User: The target is a DUF2007 domain-containing protein from Bacteroidota.

Target sequence: MKNSDEITLLYTCSEIDAQVIKDMLEENQIGAMVINSMNSGLVAGFSGGLQGIESKVFVAEKDIDKAKEILEEFKNSLSTES

Starting antibody Fv, numbered sequentially along each chain: VH: DVQLQESGPSLVKPSQTLSLTCSVTGDSISLDLLSWIRKFPGNRLEYMGFVTNSNLVYYNPSLKSRISITRDTSKNQYYLDLNSVTTEDTATYYCANNEFDYWGQGTLVTVSA VL: DIVLTQSPATLSVTPGNSVSLSCRASQSVGSNLHWYQQKSHESPRLLIKYASQLESGIPSRFSGSGSGTDFTLSINSVETEDFGMYFCQQAEDLPLTFGGGTKLEIK

Structure prediction before any mutation:
Amino acid sequence: MKNSDEITLLYTCSEIDAQVIKDMLEENQIGAMVINSMNSGLVAGFSGGLQGIESKVFVAEKDIDKAKEILEEFKNSLSTES
Amino acid sequence: DVQLQESGPSLVKPSQTLSLTCSVTGDSISLDLLSWIRKFPGNRLEYMGFVTNSNLVYYNPSLKSRISITRDTSKNQYYLDLNSVTTEDTATYYCANNEFDYWGQGTLVTVSA
Amino acid sequence: DIVLTQSPATLSVTPGNSVSLSCRASQSVGSNLHWYQQKSHESPRLLIKYASQLESGIPSRFSGSGSGTDFTLSINSVETEDFGMYFCQQAEDLPLTFGGGTKLEIK
């Protein structure tokens, strides 16, 4: 791993969508992390929360451009109902 | 259960690099995320940063230009490097798992001329 | 950074009495507020997660309440093993931050 492994925000969405995006990123060998903002249900620290009002998907700075391409694929798949 | 243990020198001179290792053992030795936290004299705790099992890192902006957190998956070890230390970096250093329910015992590092 | 202010800084209590410790956040953290105990020469020990959820293995005399910016840790009938430092910690935003601590000591 080189410089620019620091996390940067890719997208903010629901927990369900965040997990789909994370899976898509990992299928393309891009590491991803989801952080949830929640009123309850999270463990201390960062552990994957159960429920959240919003979820933030982070990737390494070095991967942001490729991750944005994958994010557009996800957004296109949302052409069906919300 | 998971066990974490910090190791490294207890004395470092100003301007040098402080280097610590966190060794992880136990039944669930693969961590999703490993954090470093330090406690200053006077009981102030500071979150330093993390590295994930996908090699993503986060560094507290207060340390951003001086800190590096890395890992060696073959050894189940995690490393903290803090460059250009001063006496203000004297603290007890802890590693902790994602949920902060497992902590190492801590290692006191004194920075002194 | 989200600042957590704990009060009082020191609380002297006779064993058997009950106490409450305060943690106030500089902005809302929802329920993402956690409590730790740290005794001399030990690592922090998670007591309460998400403001009010008792961690497994922690005695029921500990309880937590609050949301948003004002939080309380309560200890009913303090025992001698409860003396030490208590810290709150928020997980709403990065960097994670800790309160300055409350020292619980024997009166």
């Amino acid at each position: 791993m080189k410089n620019s492994d620091e996390i940067t925000l890719l997208y903010t969405c629901s927990e369900i969508d965040a997990q789909v995006i994370k899976d898509m990123l990992e299928e393309n060998q891009i590491g991803a992390m989801v952080i949830n903002s929640m009123n309850s249900g999270l463990v201390a620290g960062f552990s994957g929360g159960l429920q959240g009002i919003e979820s933030k998907v982070f990737v390494a700075e070095k991967d942001i451009d490729k991750a944005k391409e994958i994010l557009e694929e996800f957004k296109n798949s949302l052409s069906t109902e919300s | 259960d998971v066990q974490l243990q910090e190791s490294g020198p207890s004395l470092v001179k100003p301007s040098q690099t402080l280097s610590l290792t966190c060794s992880v053992t136990g039944d669930s030795i693969s961590l999703d995320l490993l954090s470093w936290i330090r406690k200053f004299p006077g009981n102030r705790l500071e979150y330093m940063g993390f590295v994930t099992n996908s090699n993503l890192v986060y560094y507290n902006p207060s340390l951003k230009s001086r800190i590096s957190i890395t890992r060696d998956t073959s050894k189940n070890q995690y490393y903290l490097d803090l460059n250009s230390v001063t006496t203000e970096d004297t603290a007890t250093y802890y590693c902790a798992n994602n949920e902060f329910d497992y902590w190492g015992q801590g290692t006191l590092v004194t920075v002194s001329a | 950074d989200i600042v957590l202010t704990q009060s009082p800084a020191t609380l002297s209590v006779t064993p058997g009495n009950s106490v409450s410790l305060s943690c106030r956040a500089s902005q809302s953290v929802g329920s993402n507020l956690h409590w730790y105990q740290q005794k001399s020469h030990e690592s922090p020990r998670l007591l309460i997660k998400y403001a009010s959820q008792l961690e497994s293995g922690i005695p029921s005399r500990f309880s937590g309440s609050g949301s948003g910016t004002d939080f309380t840790l309560s200890i009913n009938s303090v025992e001698t093993e409860d003396f030490g430092m208590y810290f709150c910690q928020q997980a709403e935003d990065l960097p994670l931050t800790f309160g300055g601590g409350t020292k619980l000591e024997i009166k």

All structures and outcomes here are computed predictions, with no laboratory measurement behind them.

With heavy-chain L33V+T52N, is the antibody predicted to hold the target more firmly?

Model: Yes, more firmly, and this mutant becomes the current lead. In CDR-H1, L33 only grazes target M33, whereas the smaller V33 rests against target L42. CDR-H2 position 52 skims target M33 either way. The antibody settles differently, with heavy-chain L56 trading target G31 for A60. The fit may improve, but neither mutation can be credited alone.

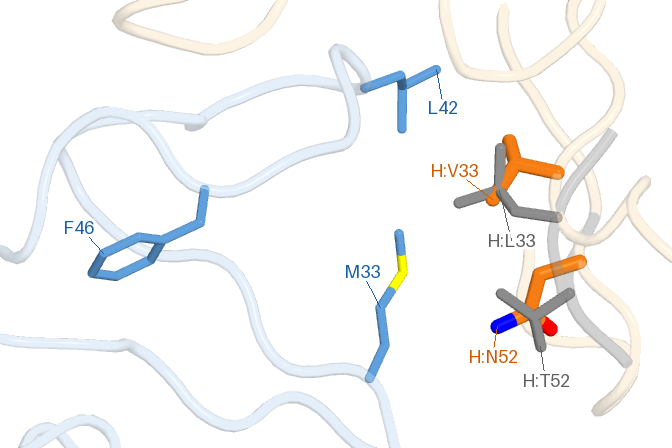
Heavy-chain L33V+T52N near target M33, L42 and F46, with old side chains gray, new ones orange and target residues blue. In every panel, a dashed line is a polar contact in that particular model; the description keeps to bonds found in a majority of the models.

User: Would light-chain A91L+E92N help or hurt the predicted interaction?

Model: Neither, really, so the lead stands. Both original CDR-L3 residues hydrogen-bond to target S40 through their backbones. L91 has no lasting contact and N92 just brushes target S37, which suggests those bonds are dispensable.

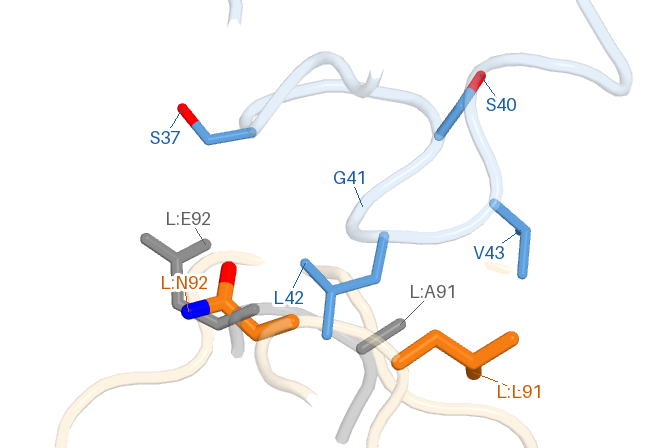
Light-chain A91L+E92N with target S37, S40, G41, L42 and V43.

User: Assess whether heavy-chain N98F damages predicted binding.

Model: It doesn't; predicted binding improves, making this the current lead. In CDR-H3, polar N98 hardly reaches target L42 and V43, while F98 lies against target I35, plausibly burying more hydrophobic surface. The antibody also repositions, bringing light-chain S31 onto target M38 and light-chain N32 onto target S37. The gain comes despite light-chain E92 approaching the similarly charged target E54.

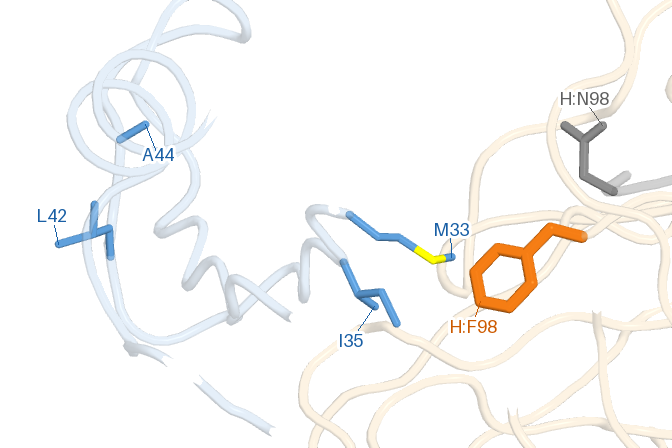
Heavy-chain N98F with target M33, I35, L42 and A44.

User: Is heavy-chain F98I + light-chain Y50E predicted to strengthen or weaken binding?

Model: It is predicted to weaken it greatly. I98 gives up the ring's contact with target I35 and only grazes target M33, while heavy-chain F50 loses target I7. In CDR-L2, E50 still meets target M38, but sets a charge against a nonpolar side chain. Either mutation could be responsible.

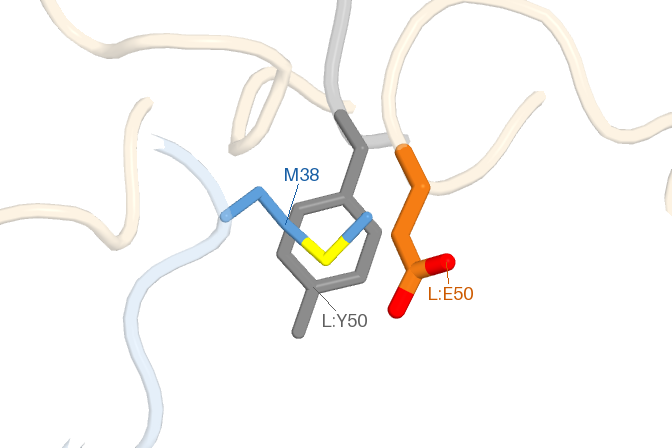
Light-chain Y50E beside target M38.

User: Would light-chain Y50H give a firmer predicted hold?

Model: No, about as firm as before. Histidine keeps the contact with target M38, so a smaller ring appears to serve as well. The lead retains Y50.

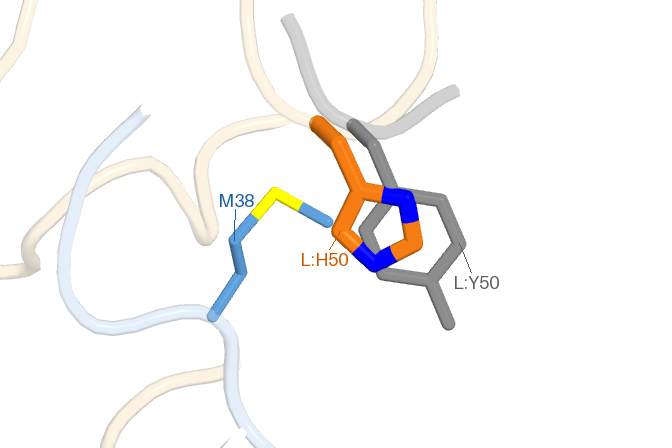
Light-chain Y50H beside target M38.

User: In the model, does heavy-chain Y58L help or hurt?

Model: It hurts. This CDR-H2 position touches target I7 with either side chain. Heavy-chain Y59 loses target E6, while heavy-chain K64 gains a salt bridge to E6 and light-chain L94 reaches target F58. These exchanges don't clearly explain the decline.

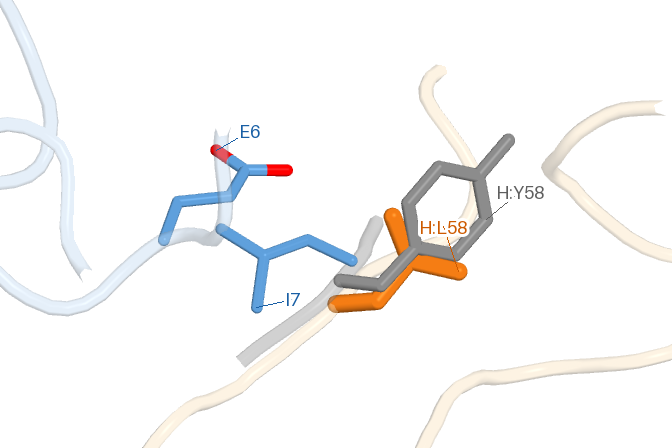
Heavy-chain Y58L with target E6 and I7.

User: Does heavy-chain F50Y damage predicted binding?

Model: It does; predicted binding suffers badly. F50 in CDR-H2 sits against target I7 and M33, but the mutant cannot be placed reliably on the target. Its contacts are therefore unknown, though the added hydroxyl may be crowded or lack a polar partner in this greasy spot.

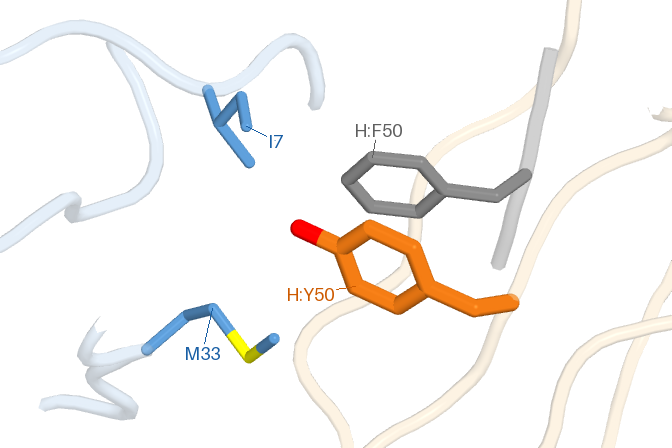
Heavy-chain F50Y with target I7 and M33.

User: Should heavy-chain N52T+V57Y strengthen or weaken binding in the prediction?

Model: Predicted binding weakens. V57 makes backbone-to-backbone hydrogen bonds with target D5 and I7, much as neighboring strands do, and leans on D5 and E6. Y57 loses those bonds, only skimming target S4, D5 and I7. T52 sits closer against target M33, and heavy-chain D32 gains a salt bridge to target K22. The broken backbone pairing is a plausible cause, though V57Y isn't tested alone.

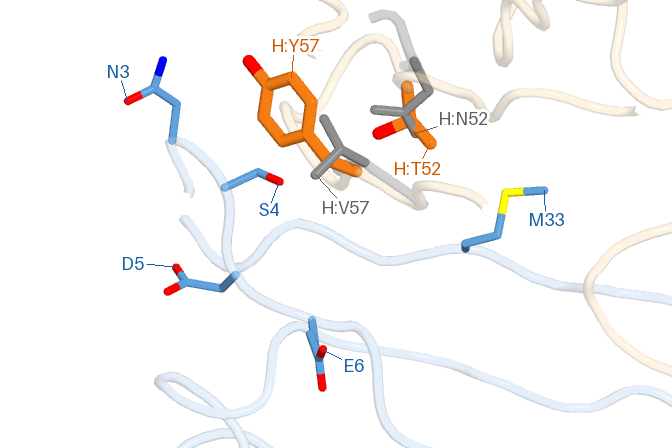
Heavy-chain N52T+V57Y with target N3, S4, D5, E6 and M33.

User: With heavy-chain I29S+F100L, is the modelled grip any firmer?

Model: No, it is about the same, and the lead is unchanged. Neither position, in CDR-H1 and CDR-H3 respectively, consistently touches the target before or after. Heavy-chain F50 loses target I7 at no evident cost.

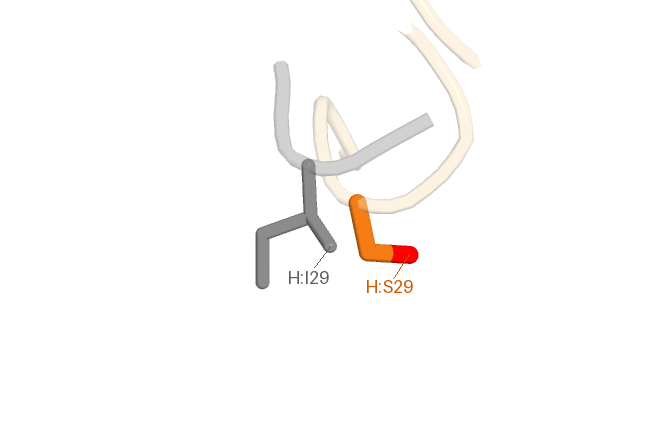
Heavy-chain I29S, with no target residue near enough to draw.

User: Would heavy-chain F50L help or hurt the computed interaction?

Model: Neither, so F50 stays. Leucine keeps target M33 but loses I7, while heavy-chain N52 gains a hydrogen bond to the backbone of target A32 and closer contact with M33. Alongside F50Y, this suggests that being nonpolar matters more here than being aromatic.

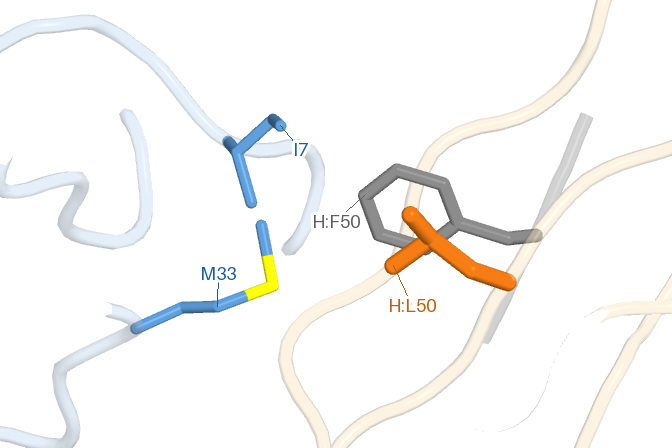
Heavy-chain F50L with target I7 and M33.

User: Assess whether heavy-chain N52R+Y58F harms modelled binding.

Model: It does; modelled binding suffers severely. Where N52 only brushes target M33, R52 lies against it and hydrogen-bonds to the backbone of target A32, but also brings positive charge near target K22. F58 keeps target I7, while heavy-chain Y59 loses target E6. Repulsion could contribute, but losing the tyrosine hydroxyl might matter too.

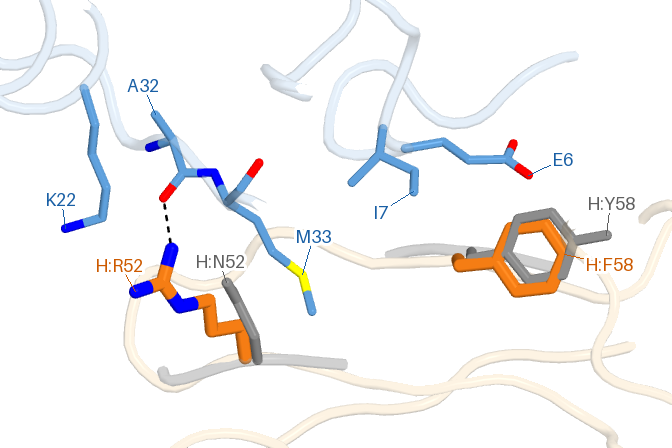
Heavy-chain N52R+Y58F with target E6, I7, K22, A32 and M33.

User: Is the heavy-chain F50L+S54F mutant predicted to bind more strongly or more weakly?

Model: More weakly, by the prediction. L50 again keeps target M33 and loses I7. In CDR-H2, S54 hardly meets target G31, whereas F54 covers both G31 and E26. Since F50L alone is neutral, S54F is the likely culprit, perhaps because a bulky hydrophobic ring suits the acidic E26 poorly.

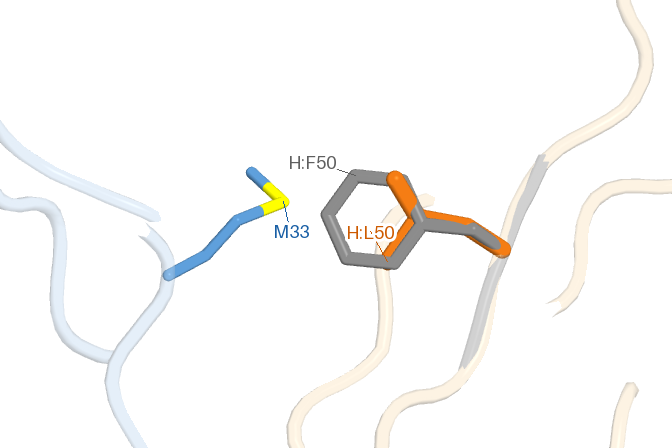
Heavy-chain F50L beside target M33, with the old antibody overlaid on the new pose.

User: Would heavy-chain Y58N + light-chain Y50K tighten the predicted hold?

Model: No, it stays about as firm, and neither mutation is kept. N58 still touches target I7. K50 leaves target M38, and light-chain S31 loses side-chain contact there too. Neither tyrosine seems indispensable, although the contacts don't explain why this pair is tolerated when heavy-chain Y58L is not.

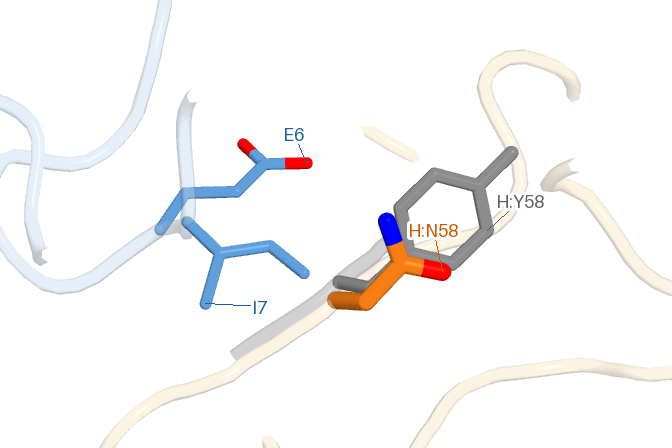
Heavy-chain Y58N with target E6 and I7.

User: Are light-chain S31L+L96Y expected to help or hurt?

Model: They are predicted to help, and this mutant becomes the current lead. In CDR-L1, S31 touches target M38 and shares a backbone hydrogen bond with it. L31 preserves both and extends across target N39, S40 and Q51. In CDR-L3, L96 has no lasting contact, and Y96 just reaches target I35. Leucine's broader coverage is an appealing explanation, but the two contributions aren't separated.

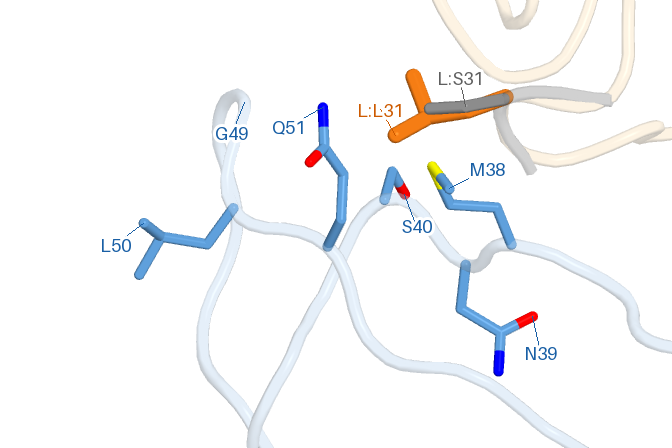
Light-chain S31L with target M38, N39, S40, G49, L50 and Q51.

User: Do heavy-chain L56I+F98T damage the predicted binding?

Model: They do; predicted binding declines. In CDR-H2, L56 nestles among target I7, A32, M33, V59 and A60. I56, which branches nearer the backbone, loses I7 and A60 and picks up G31. Small, polar T98 abandons the contacts F98 makes with target M33 and I35. The antibody moves, and heavy-chain V57 loses its backbone bond to target D5. Reduced hydrophobic contact at either position could be to blame.

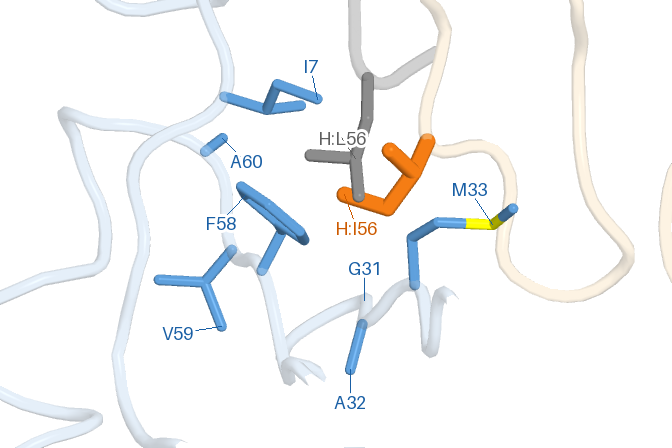
Heavy-chain L56I with target I7, G31, A32, M33, F58, V59 and A60.

User: Is heavy-chain L31I + light-chain Q53T predicted to strengthen or weaken binding?

Model: Neither; predicted binding stays about the same, and so does the lead. Heavy-chain position 31 in CDR-H1 makes no consistent contact either way. In CDR-L2, T53 loses only the glancing contact Q53 has with target M38.

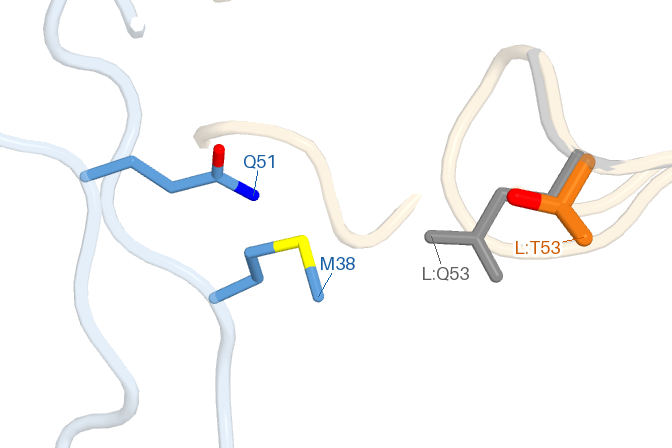
Light-chain Q53T with target M38 and Q51.

User: Which design comes out best overall?

Model: The one with heavy-chain L33V+T52N+N98F and light-chain S31L+L96Y. It is predicted to bind far better than the starting antibody, and its interface is modelled with confidence.

Final sequence: VH: DVQLQESGPSLVKPSQTLSLTCSVTGDSISLDVLSWIRKFPGNRLEYMGFVNNSNLVYYNPSLKSRISITRDTSKNQYYLDLNSVTTEDTATYYCANFEFDYWGQGTLVTVSA VL: DIVLTQSPATLSVTPGNSVSLSCRASQSVGLNLHWYQQKSHESPRLLIKYASQLESGIPSRFSGSGSGTDFTLSINSVETEDFGMYFCQQAEDLPYTFGGGTKLEIK

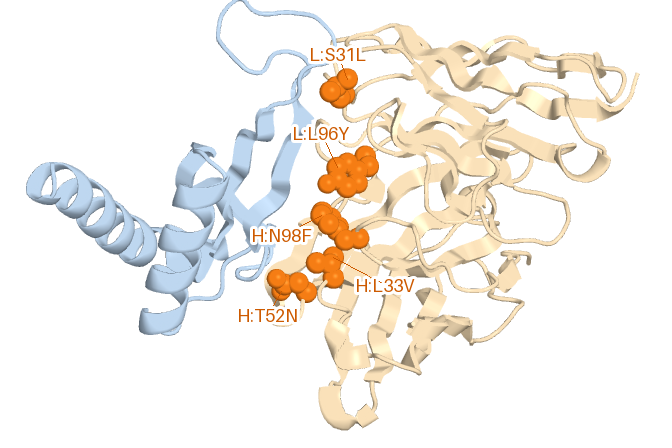
The final complex, with the target pale blue, the antibody pale orange and side chains that differ from the start as orange spheres.

User: What does this target want from a binder?

Model: The predictions favor nonpolar side chains over the target's hydrophobic strand residues. On the heavy chain, that means F98 against target M33 and I35, V33 and either phenylalanine or leucine at 50 against M33, and L56 among target I7, A32, M33, V59 and A60. They also favor keeping heavy-chain V57, whose backbone pairs with target D5 and I7, and its neighbors Y58 and Y59 against target I7 and E6.

On the light chain, the favored design has L31, introduced together with Y96, spanning target M38, N39, S40 and Q51. Light-chain L31 and N32 both hydrogen-bond to the backbone of target M38, and light-chain D93 forms a salt bridge with target K56. Light-chain position 50 is more forgiving and accepts histidine.

The predictions argue most directly against tyrosine at heavy-chain 50 and leucine at heavy-chain 58. More tentatively, because the evidence comes from paired mutations, they disfavor a bulky ring at heavy-chain 54 or 57, positive charge at heavy-chain 52 near target K22, and replacing heavy-chain L56 or F98 with beta-branched side chains.